Scientist: The target is the cyanophage baseplate Pam3 plug gp18 domain-containing protein, possibly just one domain of it. The site spans a hydrophobic strand surface, nearby acidic loops, and the C-terminal helix and tail.

Target sequence: MRDIPLEPIPNQSLSVTIGDNRWDITVKWCGSVMAVDLKLNDLPILQGQRVVAGSDVIPYEHLQAAGNFFFITENDDLPYWEAFGDTQRMVYLTPEELANGIQP

Starting nanobody: QVQLVESGGGLVQPGGRLRLSCAASGFPSRVKRMQWYRQSPGTERELVAAILIPVDDTDYGDSVKGRFTISRDNAKTTVYLEMNSLKPEDTATYYCSANNGGEKYWGRGTQVTVSS

Here is the predicted structure of the unmutated complex.
């Protein structure tokens, strides 16, 4: 599991390289909820995906072959930019880690 | 069909111990995050513990830190809540929950009563 460092600002973009994969991540405030854009190796995976605590950022299993991201928040609070780096963090999980979930 | 089934609740004296279990089945994809919530009459549900199963990353409500432990079995079909040093204020219905595919699912709950 790797932490994705977010600043406590309403909108940000960052790039992270994990193994052979380059992720371009945008985290943005949409007035009532945070949303995420993802690109993997310049291929758009998600645009405007609303995020809640405890849910996969990529909600589709067939699109997470290179891994996935999660927001971890105290008390299962809704992700909110003021709390990034304090009570809330974004993390990356490898495909191998994701396979350790409870099977269907 | 999706099921979350809690068990292990009961009546226990203050200072006692209980272990709750939650079995998950019928989900359309792998379950990666599960939680325990609790609710007393007249109150809102509150988070007790959460686990990000693939990496065993855990989080706890302030009132239970150091006393409760969330864990999972090696077969990854069941999540546990070990409750130690139980207090009357821990009396509540305990609910298991899970996130899957952008949805949150709830069990029916199990009653825990801490009373002499």

How should I read the comparisons?

Colleague: The structures, and every verdict on whether binding rises, falls or holds, are computed rather than measured. Each trial mutates the incumbent, the best design so far. Numbering runs sequentially along each chain, with no antibody scheme.

Scientist: What does R30N+R33Y+D57E do, across CDR1 and CDR2?

Colleague: Predicted binding is improved, making this the incumbent. Binder N30 hydrogen-bonds to the backbone of target L98, where arginine reached A99, and CDR2 gains packing against target N100 and G101. Binder Y33 gives up a salt bridge to target D76, while E57 keeps the one to target R89. The shorter asparagine may let the tail settle closer, but no mutation is isolated here.

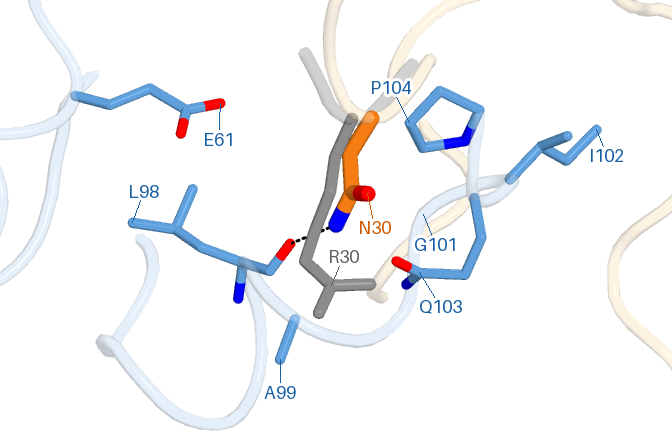
R30N, with the old side chain gray, the new one orange, and target residues including L98 and A99 blue. Only one of the repeated predictions is pictured each time, with dashes for its possible hydrogen bonds; some don't hold up in repeat predictions, and the text doesn't count them.

Scientist: And N30E+L52Q+P54V, in the same loops?

Colleague: It ranks far lower, with no reliable pose. In the incumbent, L52 lies against target F70, I72 and L93, and P54 against target L93, E97 and N100. Glutamine probably suits that greasy patch poorly, though any of the three mutations could be responsible.

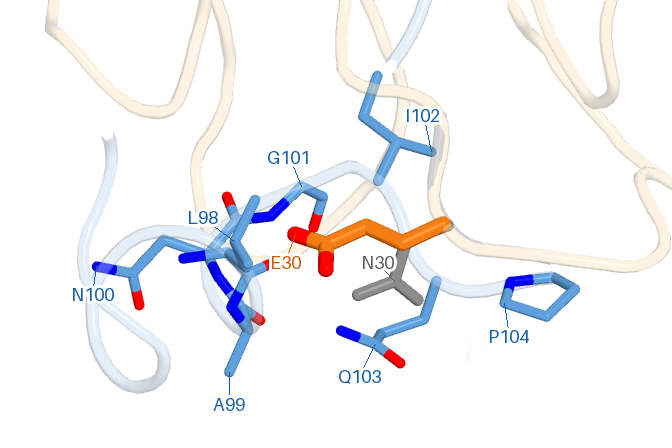
N30E, laid onto the incumbent's pose, near target L98, G101 and Q103.

Scientist: What about P54Y alone?

Colleague: The modelled interaction gets much weaker, and the binder cannot be placed confidently. A large aromatic ring may not fit where proline meets the target's helix.

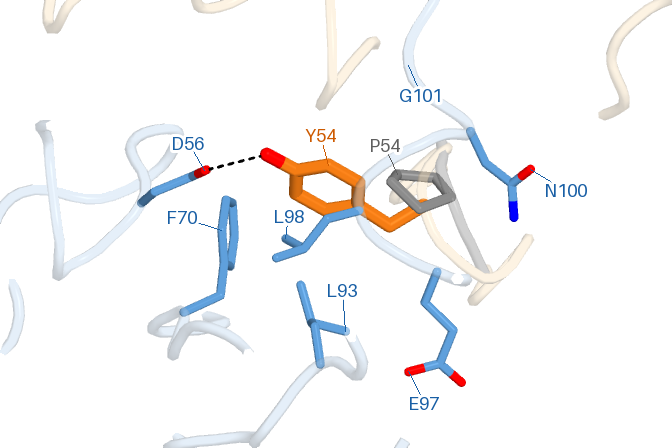
P54Y beside target L93, E97 and N100.

Scientist: How does P54Q fare?

Colleague: It is far inferior by the score, again without a dependable pose. Glutamine is slimmer and flexible, which suggests that proline's compact shape or its restraint on CDR2 matters.

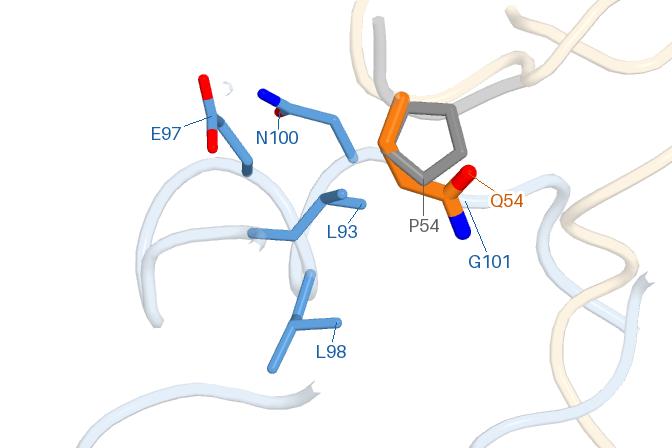
P54Q with target L93, E97 and L98.

Scientist: What happens with S29P in CDR1?

Colleague: Predicted binding is reduced. Serine only grazes target E61, whereas proline packs against it. However, binder V55 loses contact with target L93, and framework K76 loses its hydrogen bond to target N100. Stiffening CDR1 may shift how the binder sits.

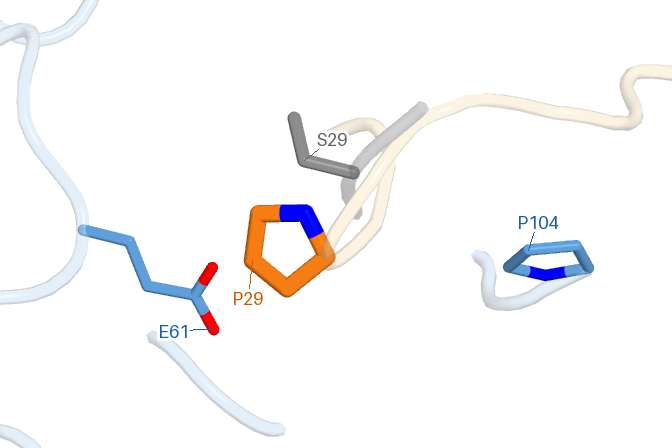
S29P near target E61 and P104.

Scientist: And E57D+G102S, in CDR2 and CDR3?

Colleague: Predicted binding is essentially unchanged, so the incumbent stays. Either acid at binder position 57 pairs with target R89, so length seems unimportant there. CDR3 gains a backbone hydrogen bond to target S55, while binder V55 slips off target L93.

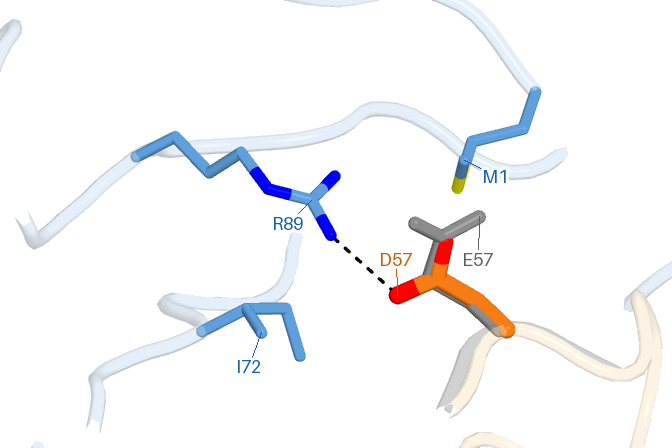
E57D with target M1, I72 and R89.

Scientist: What comes of N30L+P54R?

Colleague: This ranks far lower, and no convincing complex emerges. Leucine cannot make asparagine's side-chain hydrogen bond to target L98, and arginine puts a long, charged chain in proline's place. The single mutations at binder position 54 suggest that losing proline could be enough.

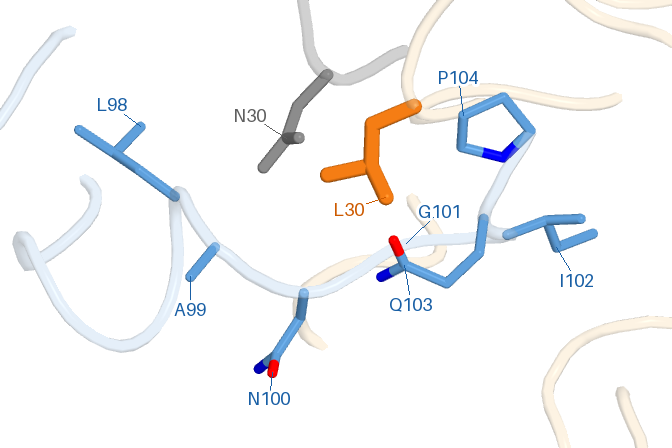
N30L near target L98, G101 and Q103.

Scientist: How about N30R+K32R+Y33R, all in CDR1?

Colleague: The modelled interaction gets weaker. Binder R32 adds a salt bridge to target E61, and R33 regains one to target D76. But R30 returns to the backbone of target A99, and CDR2 loses its packing on target N100 and G101. Extra charge pairs apparently do not offset a looser fit at the tail.

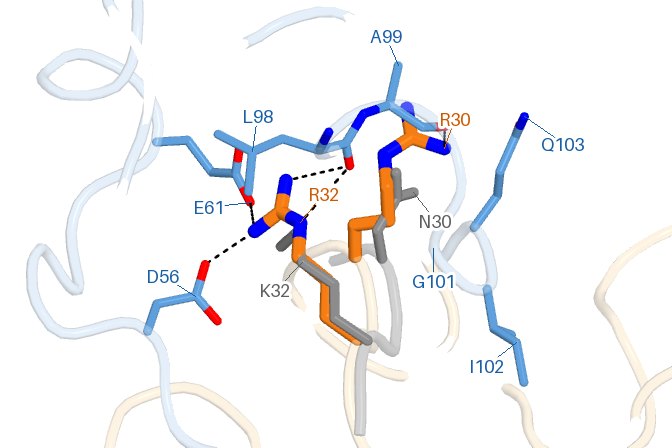
N30R+K32R with target D56, E61, L98 and A99.

Scientist: What does P54E give?

Colleague: Predicted binding is greatly reduced, with no trustworthy pose. Target E97 might repel glutamate, but neutral replacements fare badly too, so losing proline is the likelier shared cause.

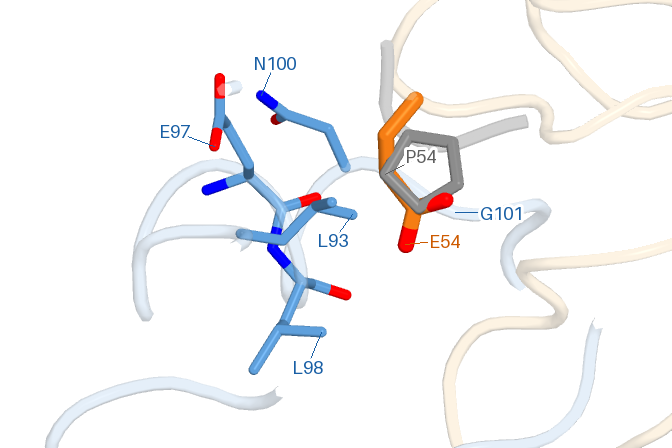
P54E beside target L93, E97 and N100.

Scientist: And I53A, next door in CDR2?

Colleague: It is superior by the score and becomes the incumbent. Alanine gives up target G101 but still touches I102. Binder M34 now also meets target I102, F27 meets target P104, and the P54 backbone hydrogen-bonds to target N100, although N99 in CDR3 leaves target G54. Removing bulk seems to let the tail nestle further in.

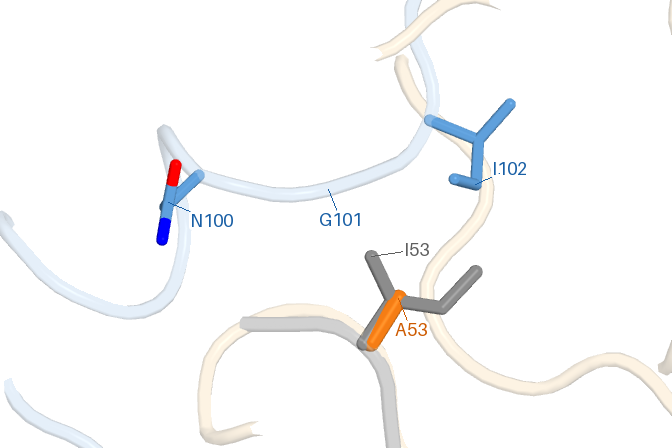
I53A with target N100, G101 and I102.

Scientist: What about Y33R+K104R, in CDR1 and CDR3?

Colleague: The modelled interaction gets stronger, and both mutations are carried forward. Binder R33 trades tyrosine's hydrogen bond to target D76 for one to the backbone of F71, and rests on F70. Binder R104 keeps the salt bridge to target D76 and also reaches the backbone of target A53, while binder K32 loses its bridge to target D56. Arginine's broad, donor-rich tip plausibly suits this mix of acid and backbone, though the credit cannot be divided.

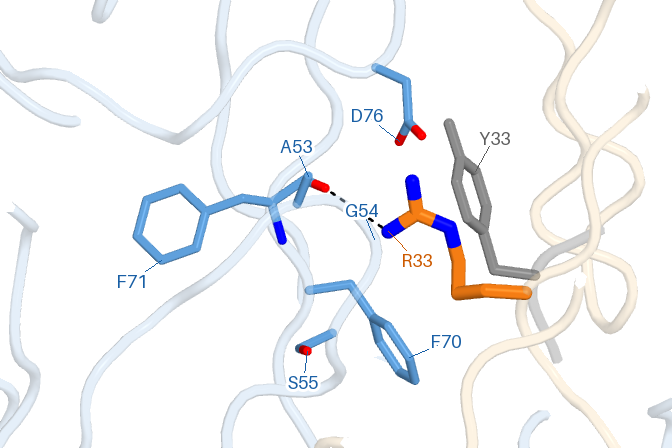
Y33R among target G54, F70, F71 and D76.

Scientist: How does V55Y+G102Y+R104K turn out?

Colleague: It ranks much lower, with the pose unresolved. The incumbent's V55 fits against target M1, L93 and E97, and its G102 skims the loop around target S55. Tyrosine could crowd either spot, and lysine may forfeit arginine's backbone bond.

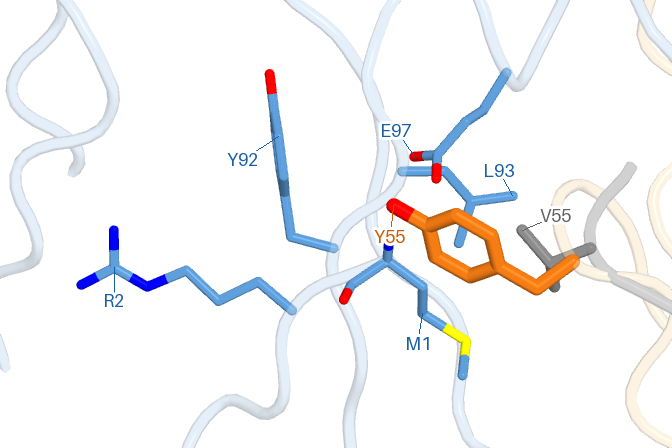
V55Y, laid onto the incumbent's pose, near target M1, L93 and E97.

Scientist: And G101R+R104N, within CDR3?

Colleague: Predicted binding is sharply reduced. Binder R101 gains a salt bridge to target E61, but N104 has no lasting contact. Binder R33 turns from target F70 and F71 to D76, perhaps filling the vacancy left by R104. That hints that the incumbent's two arginines work together.

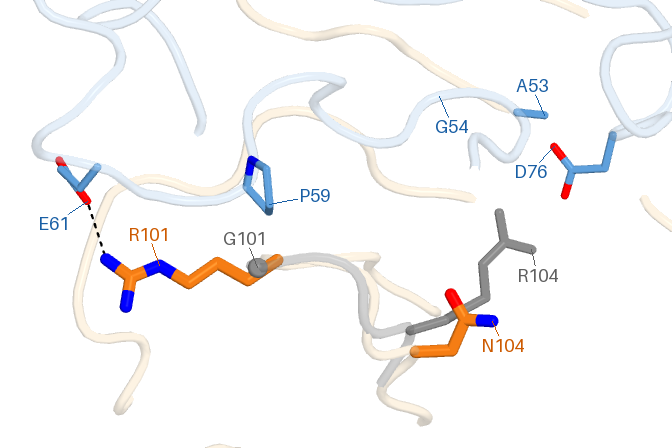
G101R+R104N with target A53, E61 and D76.

Scientist: What is the result of P54N+G102M?

Colleague: It is far inferior by the score and yields no credible pose. Proline's fit against target L93, N100 and G101 is presumably lost, and methionine may crowd CDR3's approach, though its share is unknown.

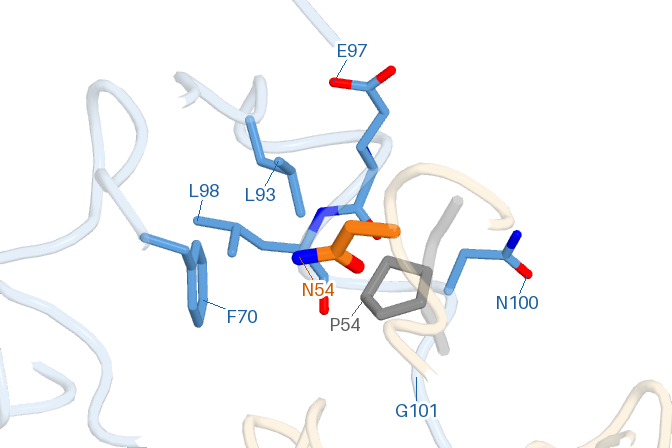
P54N, laid onto the incumbent's pose, near target L93, N100 and G101.

Scientist: What about S29R+K32R+R33Y in CDR1?

Colleague: It ranks about level, and the incumbent is kept. Binder positions 29 and 32 switch from target E61 to salt bridges with D56. Binder Y33 bonds to target D76 instead of F71, and R104 loses the backbone of target A53. One polar network seems to substitute for another.

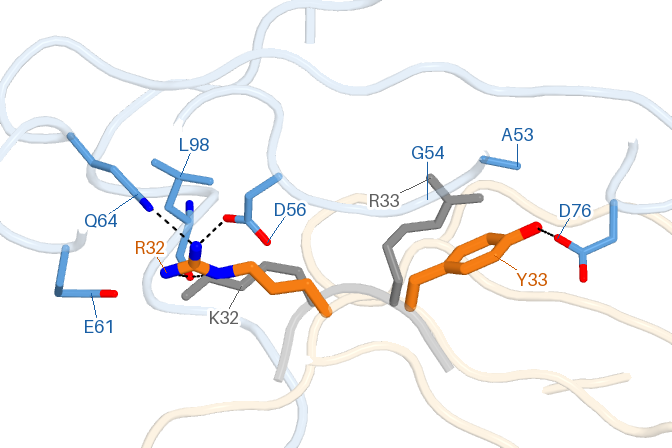
K32R+R33Y with target D56, Q64, D76 and L98.

Scientist: And G102Y+R104Y in CDR3?

Colleague: The modelled interaction gets far weaker, leaving the placement uncertain. Tyrosine cannot replace arginine's salt bridge to target D76, and a ring may not fit where glycine passes the target's loop.

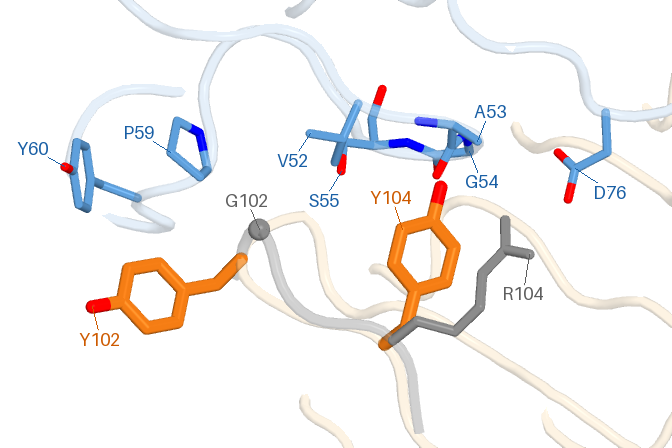
G102Y+R104Y, laid onto the incumbent's pose, near target A53, S55 and D76.

Scientist: How does N30L+L52D+A53Y compare?

Colleague: Predicted binding is heavily reduced, with no settled pose. Each mutation is suspect: leucine removes hydrogen bonds to the target backbone, aspartate brings charge to the patch around target F70, and tyrosine adds bulk beside target I102.

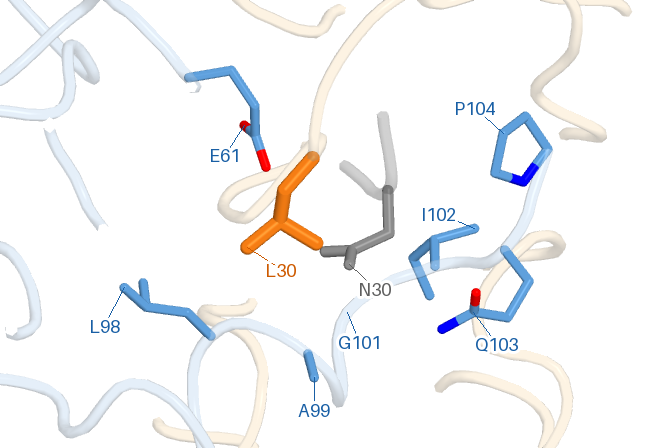
N30L, laid onto the incumbent's pose, beside target L98, G101 and Q103.

Scientist: What does F27P+S29I+Q35W do around CDR1?

Colleague: It ranks lower. Binder P27 lets go of target P104, and I29 packs there instead of hydrogen-bonding to target E61. Binder W35 gains contacts with target G54 and D76, but N99 loses its bond to the backbone of target A53. The losses appear to outweigh the new packing.

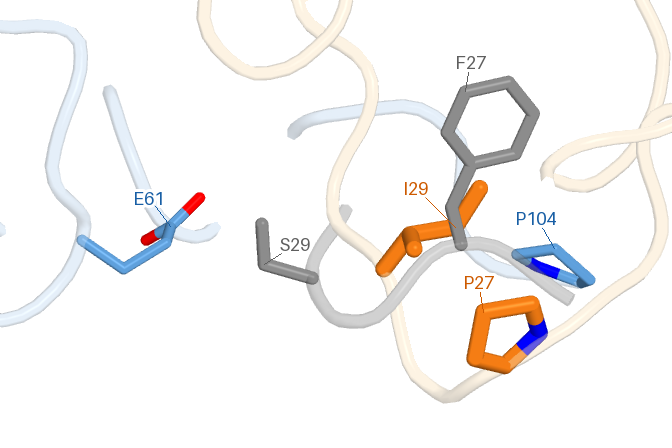
F27P+S29I with target E61 and P104.

Scientist: And V31F, also in CDR1?

Colleague: It is inferior by the score. The backbone pairing with target I102 survives, but binder S29 loses its hydrogen bond to target E61, and N30 loses those to target L98 and G101. The larger ring probably displaces its neighbours.

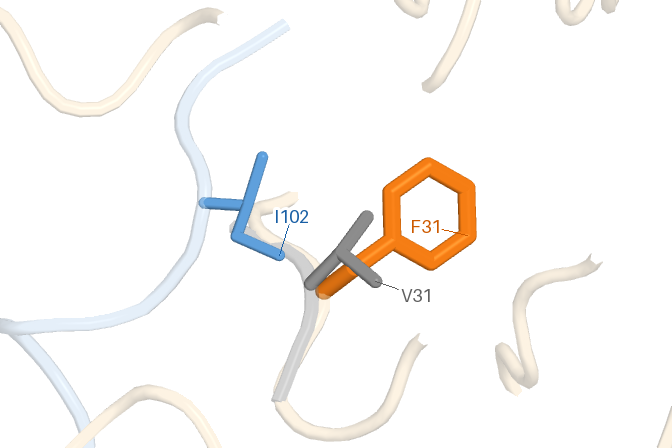
V31F beside target I102.

Scientist: Which design is best overall?

Colleague: The one carrying R30N+I53A+D57E+K104R, with position 33 back at its original arginine. It ranks far higher than the start, and its interface is predicted confidently.

Its sequence: QVQLVESGGGLVQPGGRLRLSCAASGFPSNVKRMQWYRQSPGTERELVAAILAPVDETDYGDSVKGRFTISRDNAKTTVYLEMNSLKPEDTATYYCSANNGGERYWGRGTQVTVSS

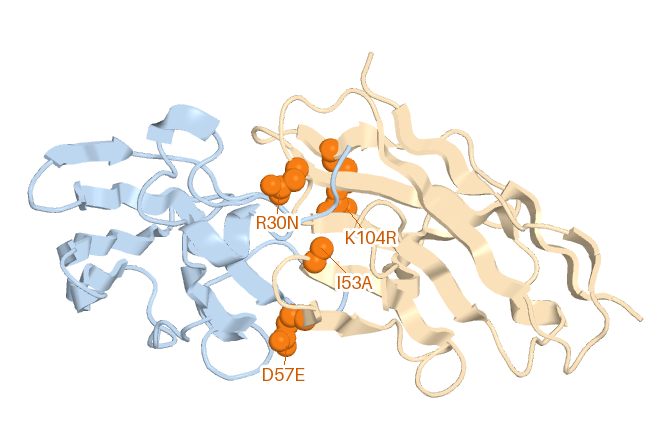
The whole final complex, target pale blue and binder pale orange, with side chains that differ from the start as orange spheres.

Scientist: So what does this target want from a binder?

Colleague: The predictions favor room and hydrogen bonds for the target's tail. On the binder, that means asparagine at 30, a modest valine at 31 pairing backbone to backbone with target I102, and a small alanine at 53. Against the surface around target F70 and L93, they favor binder L52, V55 and especially P54, the only one of these tested alone.

Around that core, they favor binder arginines at 33 and 104 together, engaging the target's backbone and D76, plus either acid at 57 facing target R89. Binder positions 29 and 32 seem to tolerate alternative polar pairings.

They disfavor replacing binder P54, putting proline at 29 or adding a ring at 31. With less certainty, since those mutations come in groups, they also disfavor polar residues at 52, bulk at 102 and loss of the positive charge at 104. An added salt bridge is no assurance of better predicted binding when the existing fit is disturbed.